# Side-chain swaps in a minibinder against a C2 domain-containing protein

The target was a C2 domain-containing protein from Mesangiospermae.

Target sequence: MECLLGLLKVKVVRGVNLAICDPLTHSSDPYVVLRLGQQKVKSSIKYHTINPEWNEELTLSITNMMHPVKIELFDHDTFTKDDSMGDAEFCILDFVEIAKRDLSDVPDGTVMKTIHPEKANCFATESHITWKDGKISQDIVLKLRNTETGELVLHLHWVNIPGVAR

Starting binder sequence: QELSEEEEKKRIKILKELVKEMAKQYGDDDDEIVRLMLKGKVKNVKELLRLFMLYIKKIIKKGDDDDDQ

Modelled complex:
Amino acid sequence: MECLLGLLKVKVVRGVNLAICDPLTHSSDPYVVLRLGQQKVKSSIKYHTINPEWNEELTLSITNMMHPVKIELFDHDTFTKDDSMGDAEFCILDFVEIAKRDLSDVPDGTVMKTIHPEKANCFATESHITWKDGKISQDIVLKLRNTETGELVLHLHWVNIPGVAR
Amino acid sequence: QELSEEEEKKRIKILKELVKEMAKQYGDDDDEIVRLMLKGKVKNVKELLRLFMLYIKKIIKKGDDDDDQ
């Protein structure tokens, strides 16, 4: 709550085979909402697609690494309430702990940890936390909940704030 | 706790770029704290970091006001 640990850059890459919310056109107008504690950020809307490609980088300020990143997808409707297209979440504890290590002696390209799909998490595939090009990053594919279909592809990287002690 | 002049300039540049990105994300280009950090006469990284932390606190509370139904 008090101390800023750093910045989490969440690139919302793309959605895969999302729910159809407009049966006449067999498409949707999806956008993504990220929440972390009280923080809320949104992607742009991609129109007429169930395979949107956003490639939009959103920044979250990290003060409590015990809070998960919560994600909701919505279908935008101009004249009615936006419908949910599913949701997911992921924990950031491992990512942040690794990102705050002294990595000066770690070889470039090292996989620091592998997160496996489990019943308790939303991961659709194995996800690697990797040290490369002076950055800790992670590619994530999430299986959406509360929907029959859909996955969300994300890319994380960590940004240290200059002058803040690790 | 003294930094070289070059190292301090480097950190100021990085912080200003972070502020620009976040201001764009939240639509805060005209925010007073953002303007002080980017266009003000901030002399050192310590003062810039203090303003940055104030801005971060503001952003966290701003997200709270967009609450849902």

Every structure and outcome described here was computed, and none comes from a binding measurement.

## Valine in place of Ile60

With valine in place of Ile60, in the binder's third helix, the variant was predicted to bind about as well as the starting design. Both side chains rested against the target's Gln39, so shortening the residue by one carbon preserved that contact. Nearby, the binder's Asp64 stopped packing against the target's Gln38, at no evident cost. The starting design remained the reference, the best design so far and the basis for the next variant.

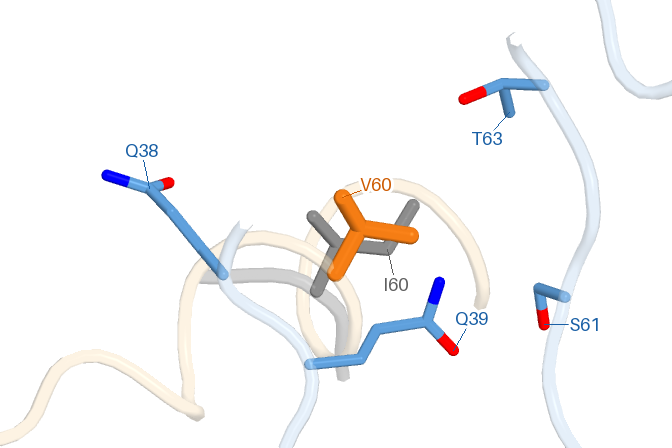
Valine in place of Ile60 near the target's Gln38, Gln39, Ser61 and Thr63, with the old side chain gray, the new one orange and target residues blue. In every panel, a dashed line is a polar contact in that particular model; the text goes by what most predictions agree on, which may be fewer bonds.

## Arginine in place of Lys62

Arginine in place of Lys62, also in the third helix, gave a better predicted binder. Neither side chain made a lasting contact with the target, and both carry a positive charge. The binder's Asp64, however, gained a salt bridge to the target's Arg35 while leaving the target's Gln38. The benefit may therefore have come indirectly, through the positioning of the helix end. Arg62 was carried into the new reference.

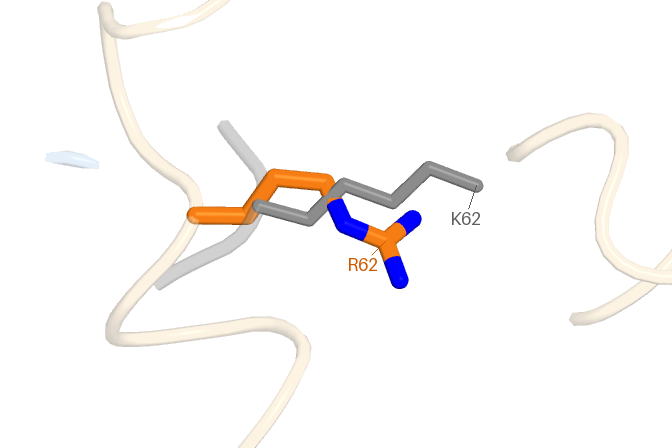
Arginine in place of Lys62, with no target residue near enough to be drawn.

## Glutamate in place of Leu18 and isoleucine in place of Glu21

This variant put glutamate in place of Leu18 and isoleucine in place of Glu21, both in the first helix, and it was predicted to bind better. Previously, Leu18 had lain on the target's Leu7 and Val159, while Glu21 formed a salt bridge with the target's Lys9 but also sat near the target's negatively charged Glu57. Now Glu18 supplied the bridge to Lys9 and still lay against Leu7, and Ile21 only grazed the target's Lys9 and Thr59. Elsewhere, the binder's Ile56 gained contact with the target's Ser61, and the binder's Leu49 lost contact with the target's Val164.

In effect, the negative charge had moved about one helical turn. That plausibly kept the attraction to Lys9 while relieving repulsion from Glu57, though the comparison could not divide the credit between the swaps. Both entered the reference.

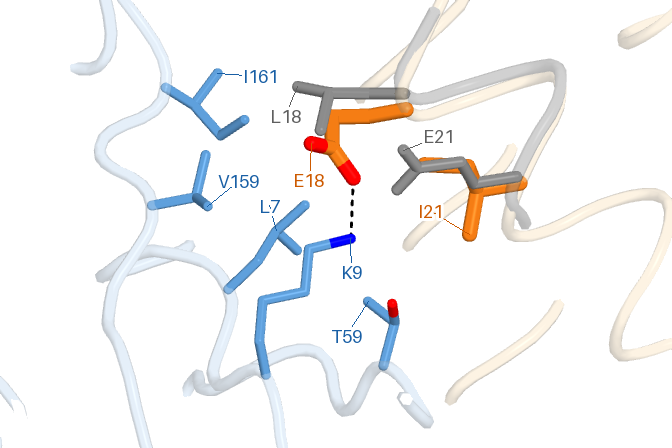
Glutamate in place of Leu18 and isoleucine in place of Glu21, beside the target's Leu7, Lys9, Thr59, Val159 and Ile161.

## Asparagine in place of Asp66 and histidine in place of Asp68

A better predicted binder came from asparagine in place of Asp66, at the end of the third helix, together with histidine in place of Asp68 in the loop beyond. Asp66 had leaned on the target's Lys40 and formed a salt bridge with it, whereas Asn66 kept no regular contact. Position 68 had no consistent target partner before or after.

The contacts did not explain this gain. Removing negative charge from an aspartate-rich tail might have eased repulsion within the binder, but that was only a possibility. Both swaps were kept.

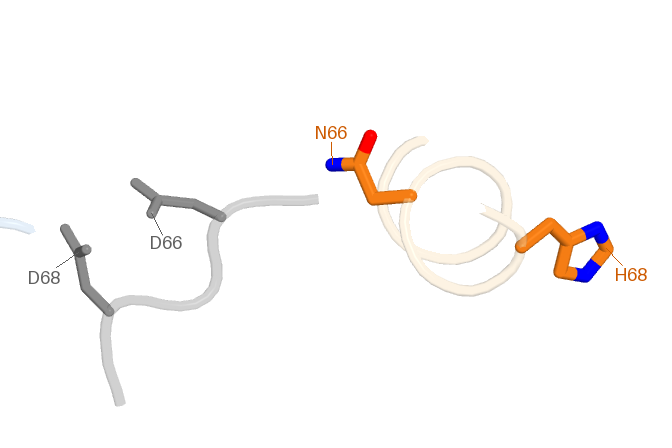
Asparagine in place of Asp66 and histidine in place of Asp68, with the old binder laid onto the new pose and no target residue close enough to show.

## Histidine in place of Tyr26 and valine in place of Ile60

Predicted binding was essentially unchanged with histidine in place of Tyr26 and valine in place of Ile60. In the first helix, Tyr26 had rested on the target's Val41, and the smaller histidine only brushed that residue and the target's Lys40. Ile60, which in this reference lay on the target's Ser61, gave way to a valine with glancing contacts there and nearby. Since both positions loosened without a clear penalty, neither seemed to need a snug fit. The reference stayed as it was.

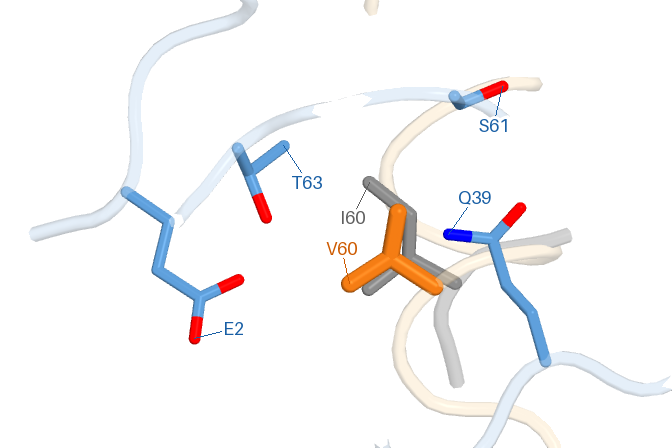
Valine in place of Ile60, shown with the target's Glu2, Gln39, Ser61 and Thr63.

## Tyrosine in place of Arg11

Tyrosine in place of Arg11, in the first helix, made a far poorer predicted binder. The ring lay against the target's Pro162, just as arginine had, but the surrounding contacts shifted. The binder's Ile14 lost the target's Pro162, and the binder's Ile56 lost the target's Leu4. The binder's Phe52 moved from the target's Ile161 to its Leu4 and Leu7.

A long, flexible arginine can adapt to a loop surface in ways a rigid ring cannot, so tyrosine may have disturbed how both helices sat. The reference retained Arg11.

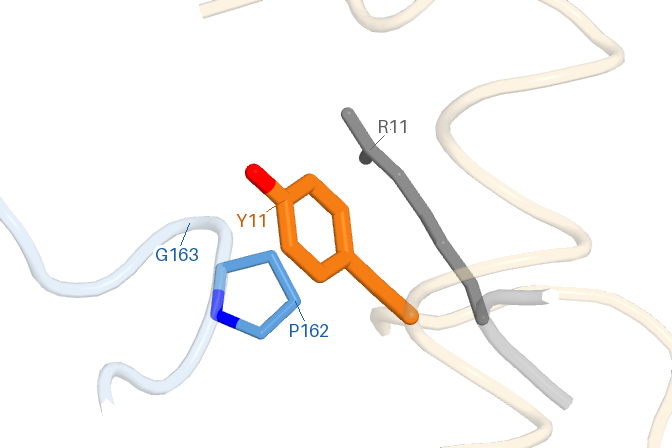
Tyrosine in place of Arg11, next to the target's Pro162 and Gly163.

## Alanine in place of Leu49 and leucine in place of Ile59

The variant with alanine in place of Leu49 and leucine in place of Ile59, both in the third helix, was predicted to bind far worse. Ala49 still met the target's Gly163, though with much less nonpolar surface to offer. Leu59 failed to keep the contact Ile59 had made with the target's Gln39, and the binder's Ile56 came off the target's Leu4.

New contacts from the binder's Leu15, Glu18 and Val45 to the target's Ile161, Val159 and Pro162, respectively, did not compensate. The third helix may have been less well seated, but either swap could have been responsible. Neither was kept.

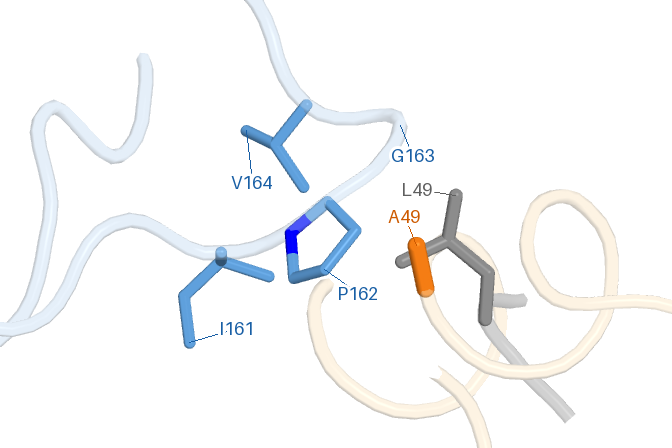
Alanine in place of Leu49, facing the target's Ile161, Pro162, Gly163 and Val164.

## Glutamate in place of Gln25 and of Tyr26

Putting glutamate in place of both Gln25 and Tyr26 produced a much poorer predicted binder. In the reference, these first-helix residues covered the target's Val41, and Gln25 also lay against the target's Thr59 and hydrogen-bonded to its backbone. The variant could not be placed reliably on the target, so its contacts were unknown.

Glutamate lacks glutamine's hydrogen-bond donor, and adjacent negative charges would be poorly suited to a nonpolar valine with the target's Glu57 nearby. Those were reasonable explanations, although the swaps were not separated. The reference was unchanged.

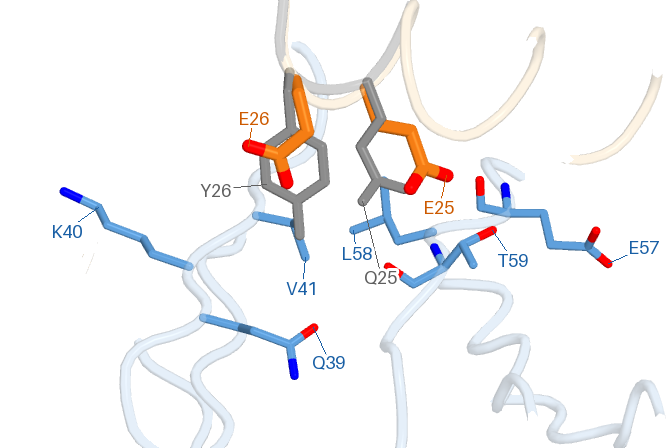
Glutamate in place of Gln25 and Tyr26, with the variant laid onto the earlier design's pose beside the target's Lys40, Val41, Glu57 and Thr59.

## Leucine in place of Met22 and valine in place of Ile60

With leucine in place of Met22 and valine in place of Ile60, the design was predicted to bind better. Leu22, in the first helix, rested on the target's Thr59 as methionine had. Val60 made only light contact around the target's Ser61, where isoleucine had packed, and the binder's Ile59 lost the target's Gln39.

Valine alone had made little difference in the starting design, which pointed toward Leu22 without isolating it. Leucine is less flexible than methionine and might have made the same contact with less loss of freedom. Both swaps went into the reference.

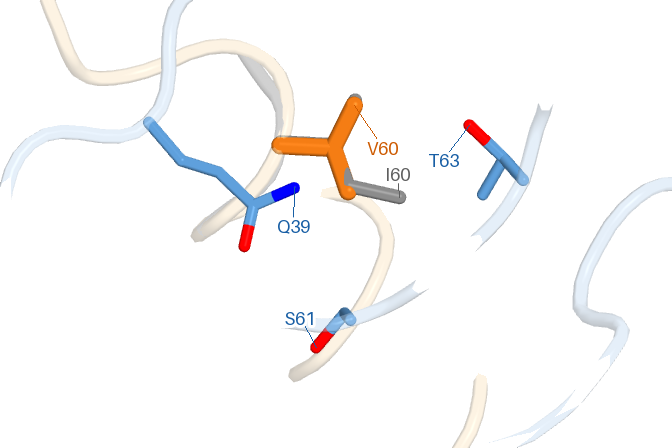
Valine in place of Ile60, alongside the target's Gln39, Ser61 and Thr63.

## Proline in place of Glu5 and lysine in place of Met53

Proline in place of Glu5, combined with lysine in place of Met53, left predicted binding about the same. Position 5, near the start of the first helix where proline is most easily accommodated, stayed clear of the target. In the third helix, Met53 had lain on the target's Leu4, whereas lysine only skimmed the target's Val164. The binder's Phe52 picked up Leu4, perhaps offsetting the loss, and the binder's Ile59 returned to the target's Gln39. Neither swap was adopted.

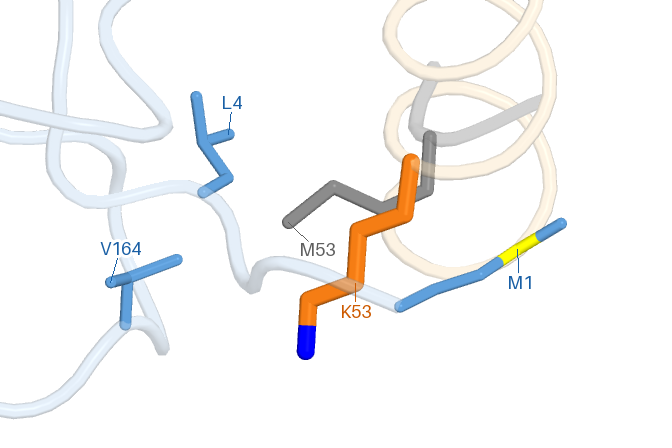
Lysine in place of Met53, near the target's Met1, Leu4 and Val164.

## Lysine in place of Met53

On its own, lysine in place of Met53 was again predicted to bind about as well as the reference. The same exchange occurred: position 53 left the target's Leu4 for a faint contact with its Val164, and the binder's Phe52 took up Leu4. This suggested that a neighbor could stand in for methionine, and that Pro5 had not been masking a large effect. Met53 stayed in the reference.

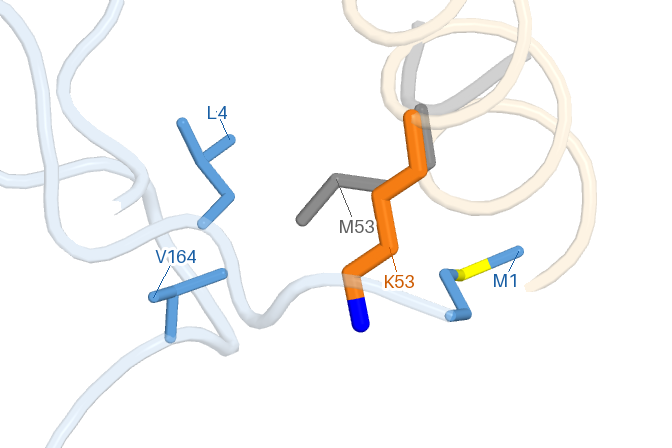
The single swap of lysine in place of Met53, with the target's Met1, Leu4 and Val164.

## Glutamate in place of Lys10 and asparagine in place of Lys61

The variant carrying glutamate in place of Lys10 and asparagine in place of Lys61 was a comparable predicted binder. Position 10, in the first helix, had no lasting target contact with either charge. Position 61, in the third, just reached the target's Gln38 with either side chain, and the binder's Ile59 regained the target's Gln39. Such peripheral positions appeared tolerant of changes in charge. The reference did not change.

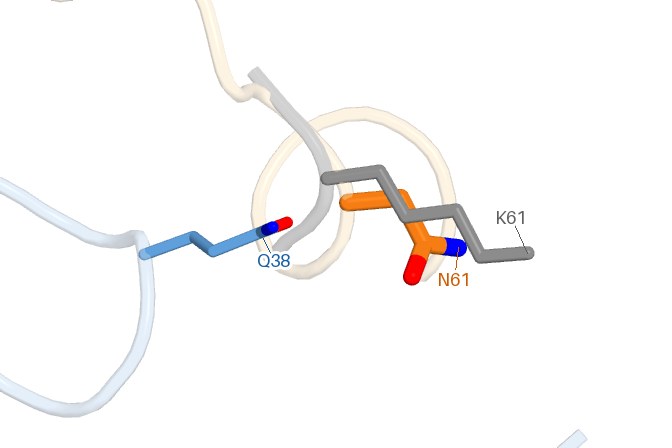
Asparagine in place of Lys61, close to the target's Gln38.

## Tyrosine in place of Glu18 and isoleucine in place of Leu49

Tyrosine in place of Glu18, with isoleucine in place of Leu49, was predicted to bind far worse. No trustworthy bound arrangement emerged. In the reference, Glu18 lay across the target's Leu7 and Val159 and paired with its Lys9, while Leu49 met the target's Gly163.

Tyrosine could not supply that salt bridge and may have been too bulky for the site. Isoleucine, which branches closer to the backbone than leucine, might also have fitted poorly. The blame could not be assigned, and both swaps were dropped.

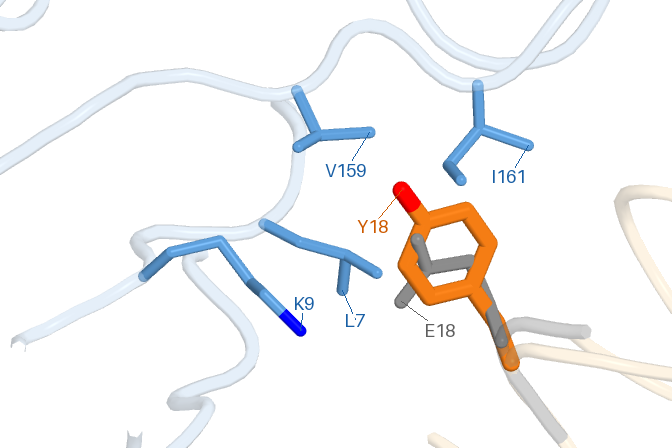
Tyrosine in place of Glu18, shown against the target's Leu7, Lys9, Val159 and Ile161.

## Leucine in place of Glu18 and histidine in place of Tyr26

A poorer predicted binder resulted from leucine in place of Glu18 and histidine in place of Tyr26. Leucine kept the packing on the target's Leu7 and Val159 but gave up the bridge to its Lys9, and histidine again only brushed the target's Lys40 and Val41. Added contacts from the binder's Leu49 and Phe52 to the target's Val164 and Leu4 did not make up the difference.

Because His26 had been tolerated in an earlier variant, the missing salt bridge was the likelier cause. Unlike the starting design, this variant had no Glu21 to pair with the target's Lys9 instead. The reference kept Glu18 and Tyr26.

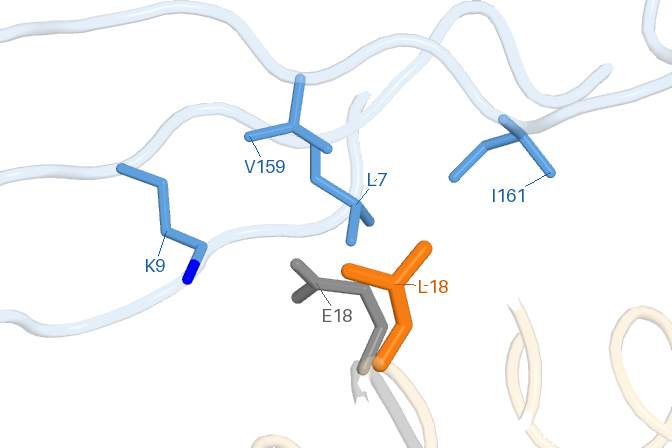
Leucine in place of Glu18, beside the target's Leu7, Lys9, Val159 and Ile161.

## Aspartate in place of Gly63

Aspartate in place of Gly63 was predicted to bind neither better nor worse. Both residues, late in the third helix, made only marginal contact with the target's Gln38. The added carboxylate found no new partner and apparently caused no obstruction. The swap was not carried forward.

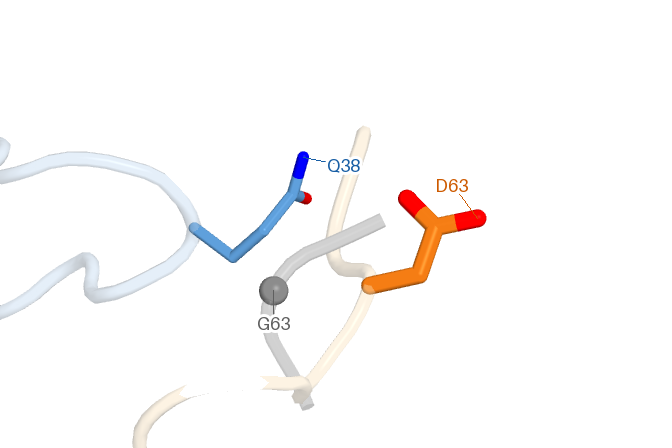
Aspartate in place of Gly63, near the target's Gln38.

## Tyrosine in place of Arg11 and phenylalanine in place of Glu18

With tyrosine in place of Arg11 and phenylalanine in place of Glu18, the variant was a far poorer predicted binder. Its position on the target was too uncertain for contacts to be read. The swaps replaced the arginine that lay on the target's Pro162 and the glutamate that paired with the target's Lys9.

Tyr11 alone had already caused a large predicted loss, so phenylalanine's share was unknown, although it too could form no salt bridge. The reference was retained.

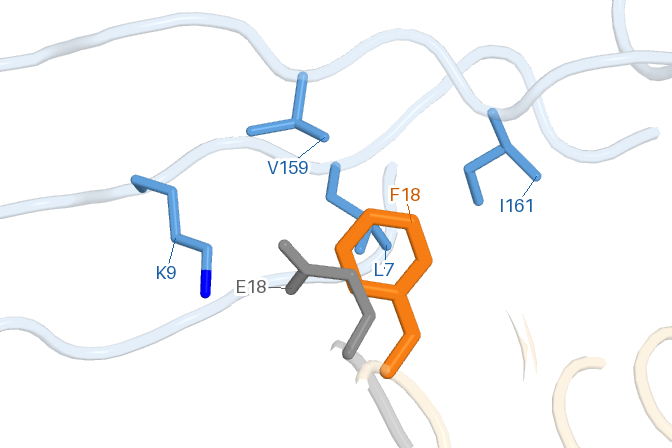
Phenylalanine in place of Glu18, with the target's Leu7, Lys9, Val159 and Ile161.

## The best design and what this target wanted

The best design was the reference established by leucine in place of Met22 and valine in place of Ile60. It also carried Glu18, Ile21, Arg62, Asn66 and His68. It was predicted to bind far better than the starting design, with a confidently modelled interface.

Final binder sequence: QELSEEEEKKRIKILKEEVKILAKQYGDDDDEIVRLMLKGKVKNVKELLRLFMLYIKKIVKRGDDNDHQ

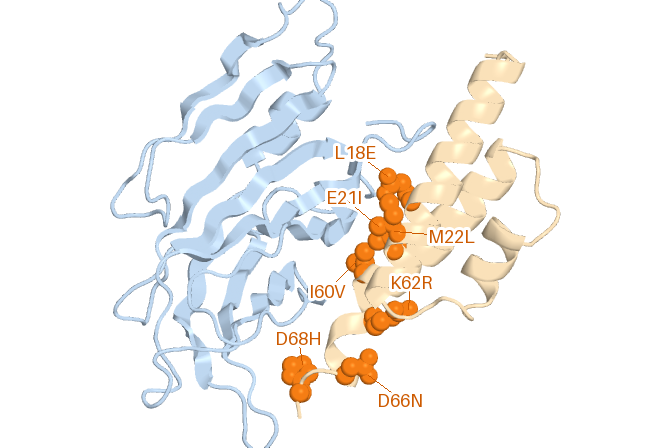
The whole final complex, with the target pale blue, the binder pale orange and side chains that differ from the start as orange spheres.

Along the binder's first helix, the predictions favored flexible Arg11 and nonpolar Ile14 against the target's Pro162. They favored glutamate at position 18, where it could both lie on the target's Leu7 and Val159 and pair with its Lys9, together with an uncharged residue at 21. Further along the target's strands, the preferred arrangement placed the binder's Leu22 on Thr59, its Gln25 in a hydrogen bond to the Thr59 backbone, and its Gln25 and Tyr26 over Val41.

The third helix offered mainly nonpolar side chains to the target's loops: Leu49 met Gly163, Phe52 met Ile161, and Met53 and Ile56 met Leu4, with Ile56 also reaching the target's Ser61. The binder's Lys57 rested on the target's Met1, and its Asp67 formed a salt bridge with the target's Lys40. Binder positions 5, 10, 53, 60, 61 and 63 tolerated the swaps tried, as did position 26 with histidine.

The predictions argued most directly against tyrosine at binder position 11. From paired swaps, they also cautioned against aromatic rings at 18, leaving the target's Lys9 without an acidic partner, placing glutamates at both 25 and 26, and replacing Leu49.